Student: The target is a rhodanese domain-containing protein from Lactobacillus.

Target sequence: MHKISTKTLKKILLDNPNIHLIDVRTPIEFAFGHVPESINFPVEEINQFNFPKDDKYYFICHAGSRAKHACNQLQKRGYTNITHVTDGFSSWNGEVESGF

Starting antibody Fv: VH: EVQLQESGPSLVKPSQTLSLTCSVTGDSEDSDDLSWIRKFPGNKLEYMGYIDFRGIVDYHPSLKSRISITRDTSKNQHYLQLSSVTTEDTATYYCANSDGIYWGEGTLVTVSA VL: DIVLTQSPATLSVTPGDSVSLSCRASQSVDRNLHWYQQKSHESPRLLIKYAKIQNSGIPSRFSGSGSGTDFTLSINSVETEDFGMYFCQQLNSFPLTFGGGTKLEIK

Here is the predicted structure of the unmutated complex.
Amino acid sequence: MHKISTKTLKKILLDNPNIHLIDVRTPIEFAFGHVPESINFPVEEINQFNFPKDDKYYFICHAGSRAKHACNQLQKRGYTNITHVTDGFSSWNGEVESGF
Amino acid sequence: EVQLQESGPSLVKPSQTLSLTCSVTGDSEDSDDLSWIRKFPGNKLEYMGYIDFRGIVDYHPSLKSRISITRDTSKNQHYLQLSSVTTEDTATYYCANSDGIYWGEGTLVTVSA
Amino acid sequence: DIVLTQSPATLSVTPGDSVSLSCRASQSVDRNLHWYQQKSHESPRLLIKYAKIQNSGIPSRFSGSGSGTDFTLSINSVETEDFGMYFCQQLNSFPLTFGGGTKLEIK
């Protein structure tokens, strides 16, 4: 499992905005503000995550703990290219989108 | 694990401002967002508003002209103010985390002359 | 505003009975529906998240089903501590709204 900060995530998004960024916060938290182009997939539903296993995924939550859990669960299910955004949306200083 | 506790006066006169504090203790690493909810006599629940970790608010449209939700991060406290109260505002007031997993004990506020 | 209609308003049962409580939304809320229990003099207790997911520490006799506009909370073999109010809440659009509740009472 790879680990990055939101500072590094911001640089990655400037270079390639089409990464798979998964926000595992609640729909309400996501609606109030999220990283642009991220996908809301609440951690409670992570067992239903069935995206292709050979793609690269980045996981973000509020402060890192929910995303760490999601990463650990998916790693046990054979996902090999998992990156945990360790400091979470609470440390994000880039562009913010709103809405469900 | 998070604990929430409402505090404030239990009796408020009509036309005054109802002011409540929600104190948050424990490990809140999952979220810093907070909702205010009230329960009227007759067991009807009403979402009043929501404040996120940045201080961005959403208010129920019926309350928008009278409600203010704020926070003090240094004290781990959130505040509800409801101006121009009437007897229709008599209710038990709760704060809850964004997931609804943790609720305060609730505080009954009676609006009476 | 999304209106949630709970039925029945009151449900009288004997301990050991199995029951179903209904929540109907005025428009689709997808899976974004929570179920709460509230006993007298207590705060609401989250039972079911996102229509079907049991909250931590909730007895297995509580289960949720449905999506879109029609949702059901099921209680298999009601116990004496289960009597009280049950509310649904939608989290699909602002303002967030609650159903009017179902009172589960002893027959």

Tutor: Every structure and outcome here is predicted, and none is measured.

Student: The first step combines L:Y50F, L:L91I and L:L96I, numbering each chain sequentially (H: heavy, L: light, target unprefixed). L:Y50 rests against target P27 and E44, and both leucines against I28. Should these substitutions be avoided?

Tutor: Not necessarily; they are predicted to be neutral. L:F50 adds P42 and E45 to its contacts and L:I91 adds P27, while H:E29 loses a hydrogen bond to S65. These effects may cancel. The starting design stays.

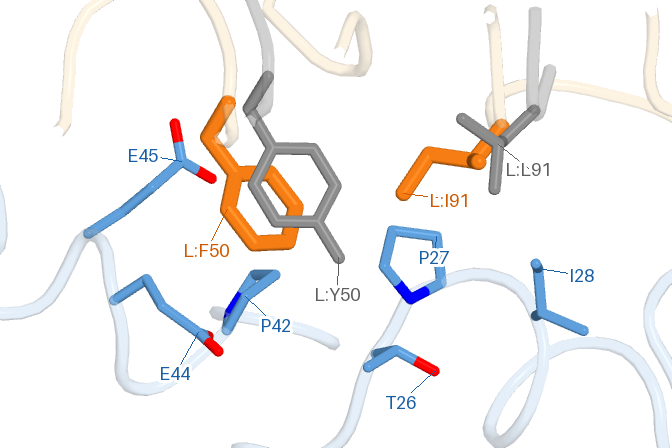
L:Y50F and L:L91I near target P27, I28 and E44, with old side chains gray, new ones orange and target residues blue. Dashes in these pictures mark polar contacts in a single prediction; the text counts only contacts that most of the models share.

Student: H:R54 hydrogen-bonds to the F32 backbone, H:S98 grazes target E29, and L:L91 meets I28. Does a variant with H:R54N, H:S98N and L:L91R lose affinity?

Tutor: Yes, predicted affinity falls sharply, so it is dropped. No reliable pose emerges. Placing a charge beside hydrophobic I28 may hurt, but the blame cannot be assigned.

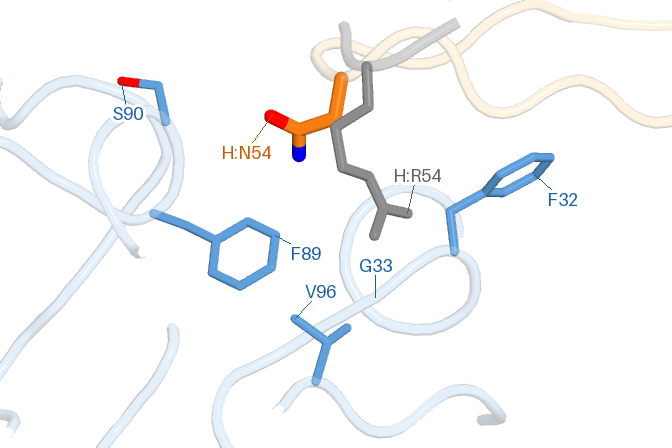
H:R54N laid onto the earlier pose, near target F32 and F89.

Student: L:N92 skims F100, and L:F94 touches I28, F32 and F100. Should I expect L:N92R with L:F94L to leave binding intact, or change it?

Tutor: Change it, for the better, in the prediction. L:R92 lies against F100, and L:L94 against F32. Arginine's reach and leucine's smaller bulk may suit these aromatic rings. Both carry forward.

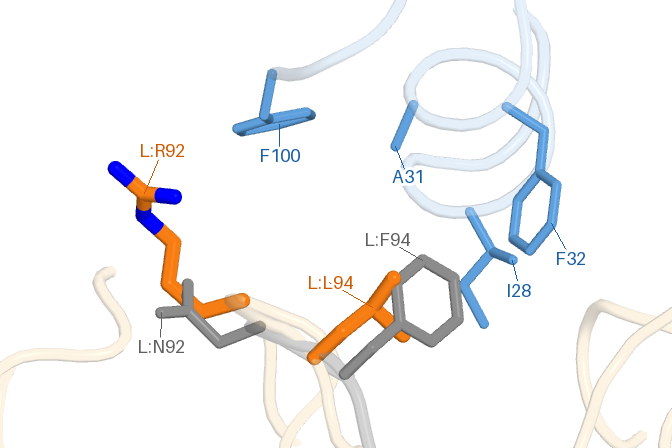
L:F94L and L:N92R with target I28, F32 and F100.

Student: H:D30 now forms a salt bridge with R66 and hydrogen bonds with A63, S65 and R66, while H:D32 hydrogen-bonds to H62. Do H:D30Y and H:D32Y together gain affinity?

Tutor: No, they reduce predicted affinity and are set aside. H:Y30 only leans on R66, and H:Y32 has no stable contact. The lost polar bonds probably outweigh a new salt bridge from H:E29 to R66.

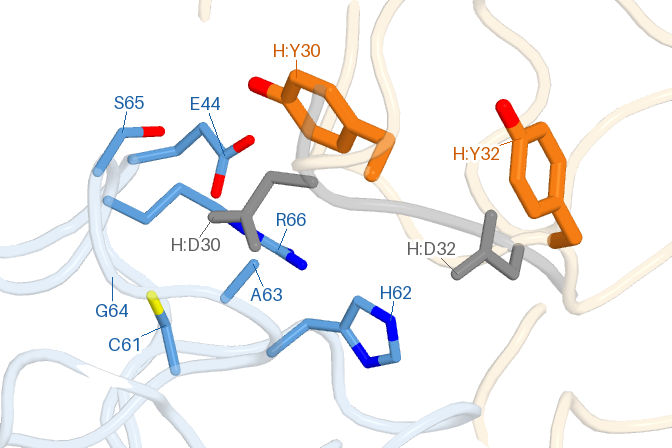
H:D30Y and H:D32Y beside target H62, S65 and R66.

Student: H:D30 still has those bonds, H:D52 touches F32, and H:D99 sits near the similarly negative E44. Combining H:D30Y, H:D52A and H:D99S would impair recognition. True?

Tutor: Not true; modelled recognition improves, and all three join the best design so far. H:Y30 contacts R66, H:A52 keeps F32, and H:S99 brushes T26. H:E29 gains contacts with C61 and A63, though H:R54 loses its bond to F32. Shedding negative charge near an acidic surface plausibly helps, but no substitution is isolated.

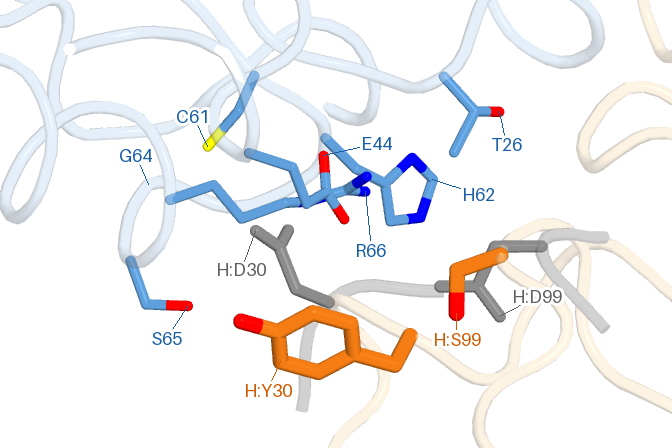
H:D30Y and H:D99S with target T26, E44 and R66.

Student: H:S98 now touches target E29 and hydrogen-bonds to it. Should H:S98N be avoided?

Tutor: Yes, predicted binding drops, so serine stays. Asparagine makes the same contacts, which leaves the loss unexplained.

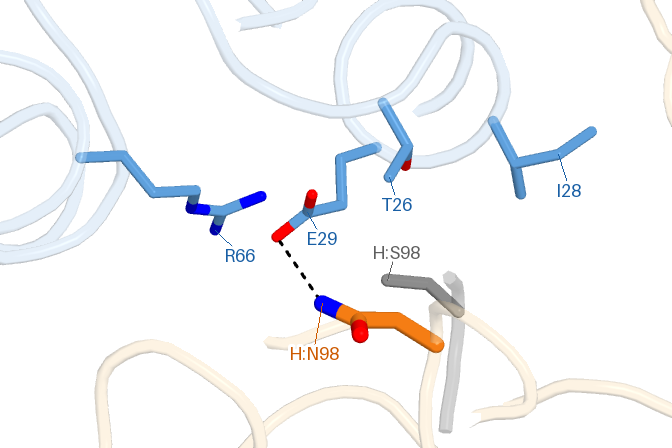
H:S98N beside target T26, I28 and E29.

Student: H:E29 hydrogen-bonds to the backbone of A63, G64 and S65 and pairs with the charge of R66. L:L91 only grazes P27 and F100. Does the variant with H:E29T and L:L91I lose affinity?

Tutor: Yes, a large loss is predicted, and neither is kept. The pose is too uncertain to read. Since L:L91I appears in an earlier neutral combination, I suspect threonine, which is short and uncharged.

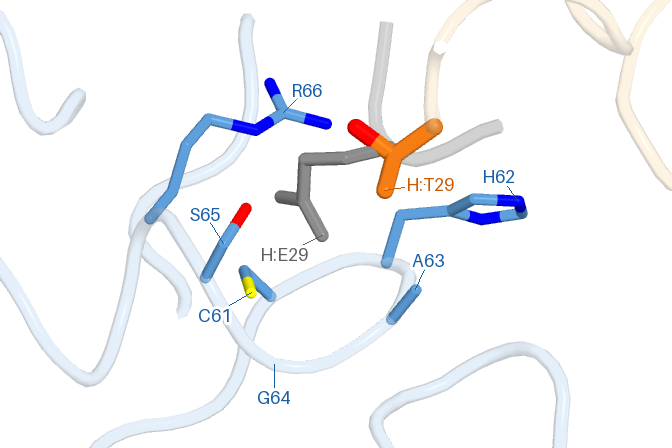
H:E29T laid onto the earlier pose, beside target C61 through R66.

Student: L:L94 contacts F32 and F100. Should I expect the reversion L:L94F to leave binding intact, or change it?

Tutor: Expect a change for the worse. Phenylalanine regains I28, but H:S98 loses its packing against target E29. The larger ring may disturb the fit nearby, so leucine remains.

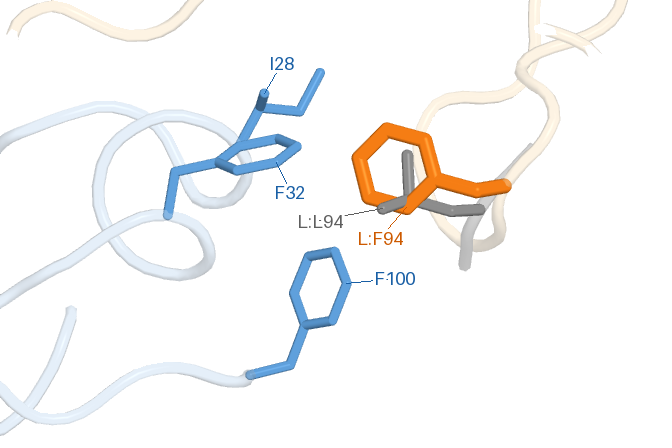
L:L94F among target I28, F32 and F100.

Student: H:D33 lies against target E29 despite their like charges, and H:S99 brushes T26. Is H:D33Y with H:S99Y a gain-of-affinity pair?

Tutor: No, it greatly reduces computed affinity and is discarded. H:Y33 hydrogen-bonds to R25 and touches target E29 and H62, and H:Y99 meets T26. However, H:S98 loses its packing against E29, as does L:Y50 against E45. Two large rings may crowd the interface.

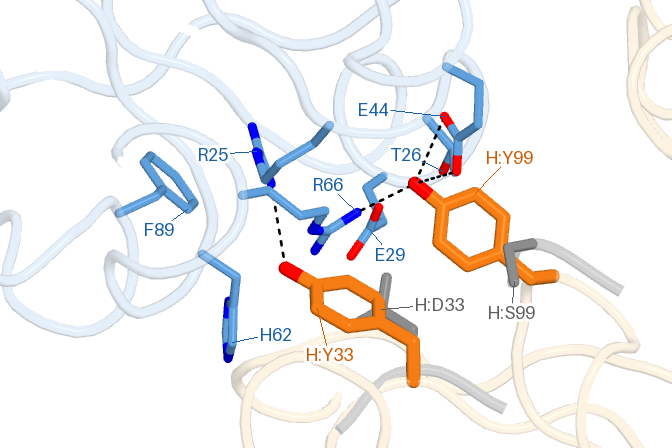
H:D33Y and H:S99Y with target R25, T26, E29 and H62.

Student: L:N32, in the first light-chain binding loop, scarcely reaches P27. L:N32L would impair recognition. True?

Tutor: Not true; recognition is predicted to improve. Leucine settles against P27, whose nonpolar ring probably prefers it to a polar amide. It joins the best design so far.

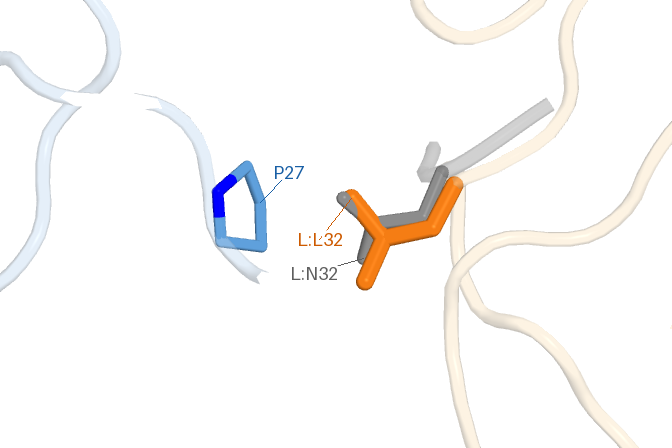
L:N32L beside target P27.

Student: H:E29 now hydrogen-bonds along the backbone from A63 to R66 and retains its salt bridge. Should H:E29I be avoided?

Tutor: Yes, modelled binding drops steeply, so glutamate stays. Isoleucine finds no lasting contact and the pose shifts, breaking the links from H:D32 to H62 and from L:R31 to E45. The carboxylate apparently anchors the antibody by accepting backbone hydrogen bonds, which a hydrocarbon cannot do.

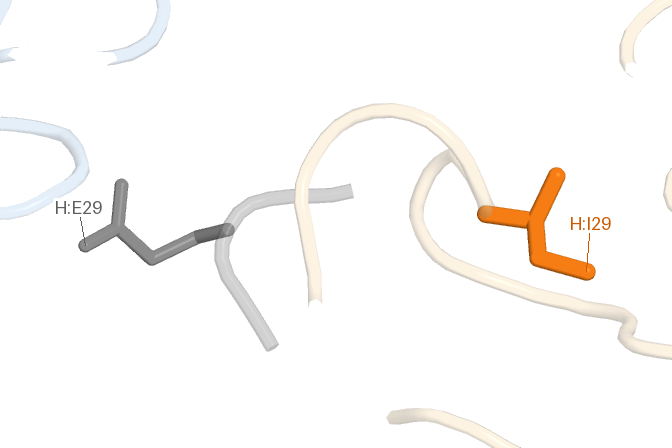
H:E29I, with the old binder laid onto the new pose.

Student: H:D33 remains near the negative target E29, and H:G55 has no consistent partner. Does a variant with H:D33A and H:G55D lose affinity?

Tutor: Yes, much predicted affinity is lost, and both are rejected. Neither new residue holds a target contact. H:R54 loses a hydrogen bond to the F89 backbone, and H:S98 its packing against E29, suggesting an indirect effect on loop shape.

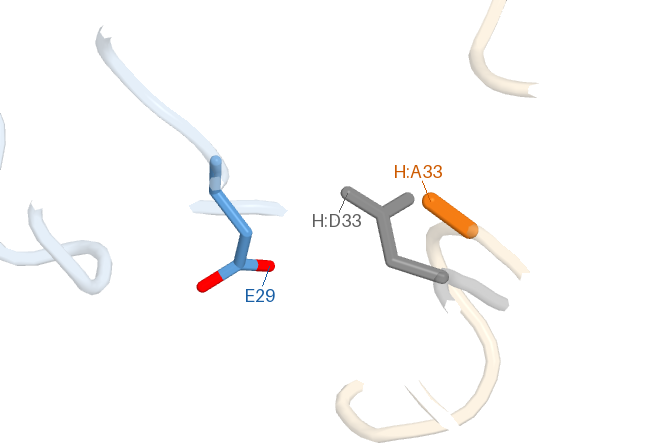
H:D33A near target E29.

Student: H:D32 hydrogen-bonds to H62, while H:S31 and H:G55 lack stable contacts. Should I expect H:S31V, H:D32Y and H:G55D to leave binding intact, or change it?

Tutor: Leave it intact, by prediction, and the best design so far stands. H:Y32 touches H62 without the hydrogen bond, and the other two engage nothing. H:F53 loses H62 and H:R54 loses F89. Tolerance of H:G55D here points toward H:D33A as the previous step's problem, without proving it.

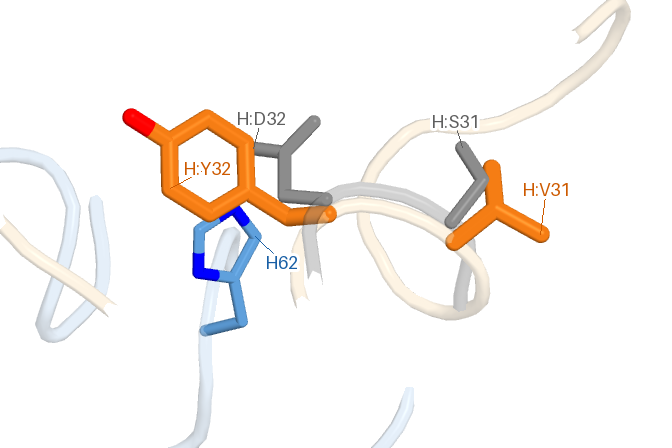
H:D32Y and H:S31V near target H62.

Student: H:I56 rests on F32. Is H:I56L a gain-of-affinity substitution?

Tutor: No, computed affinity is about unchanged, and isoleucine stays. Leucine only skims F32, so close contact here seems dispensable.

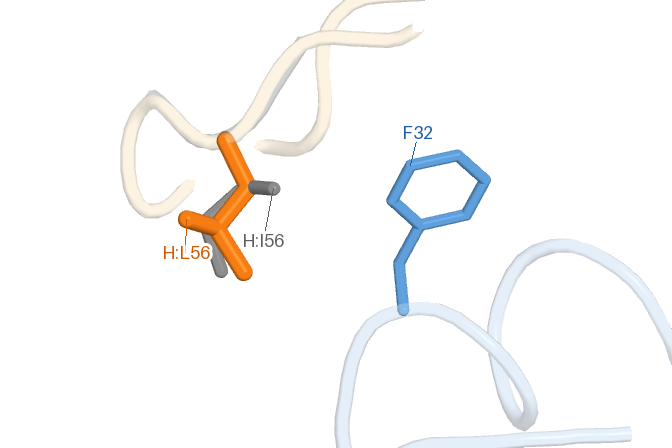
H:I56L beside target F32.

Student: H:D58 and L:L94 both contact F32. H:D58N with L:L94Y would impair recognition. True?

Tutor: True, predicted recognition is severely impaired, so neither is adopted. H:N58 keeps F32, but L:Y94 trades it for F100. Packing also disappears between H:A52 and F32, H:E29 and A63, and H:S98 and target E29. An aromatic ring at L:94 may again fit poorly, though H:D58N could contribute.

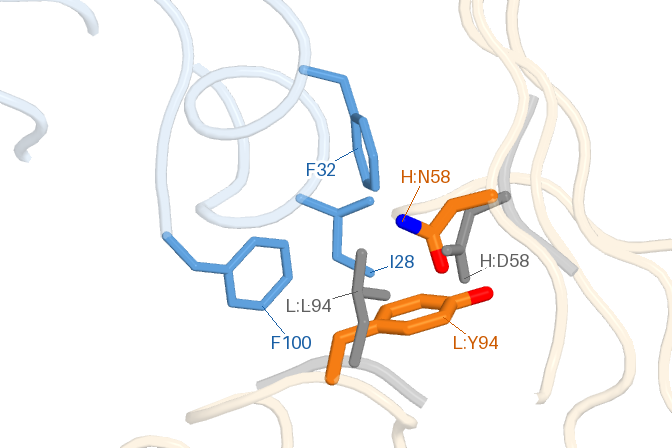
L:L94Y and H:D58N with target I28, F32 and F100.

Student: Which design is best overall?

Tutor: The one carrying H:D30Y, H:D52A, H:D99S, L:N32L, L:N92R and L:F94L. It is predicted to bind far better than the start, with a confidently modelled interface.

Its sequence: VH: EVQLQESGPSLVKPSQTLSLTCSVTGDSEYSDDLSWIRKFPGNKLEYMGYIAFRGIVDYHPSLKSRISITRDTSKNQHYLQLSSVTTEDTATYYCANSSGIYWGEGTLVTVSA VL: DIVLTQSPATLSVTPGDSVSLSCRASQSVDRLLHWYQQKSHESPRLLIKYAKIQNSGIPSRFSGSGSGTDFTLSINSVETEDFGMYFCQQLRSLPLTFGGGTKLEIK

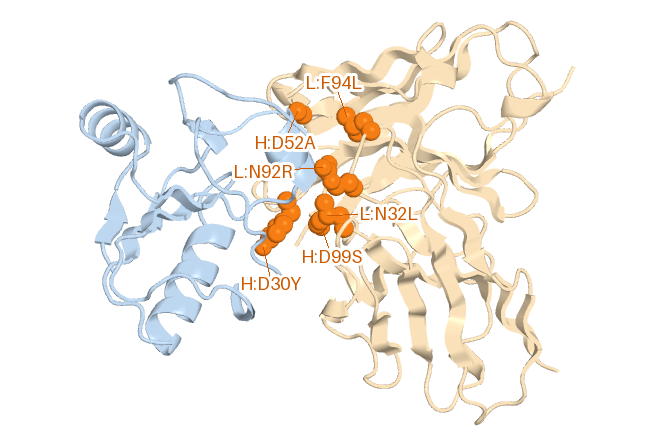
The final complex, with the target pale blue, the binder pale orange and side chains that differ from the start as orange spheres.

Student: What does this target want from a binder?

Tutor: The predictions favor a glutamate at H:29, bonded to the target backbone from A63 to R66 and paired with that arginine. They favor nonpolar contact around P27, I28 and F32, particularly from leucines at L:32 and L:94, alongside H:Y50 and L:L96. Around these, H:F53 and H:R54 meet F89, while L:R31, L:K49 and L:Y50 face the acidic E44 and E45.

They also favor serine at H:98 and, as a group, uncharged residues at H:30, H:52 and H:99. Yet H:D33 seems worth keeping despite its acidic neighbor on the target. Avoid replacing H:E29 or putting aromatic rings at L:94, and be wary of bulk near target E29, where added contacts can accompany weaker predicted binding.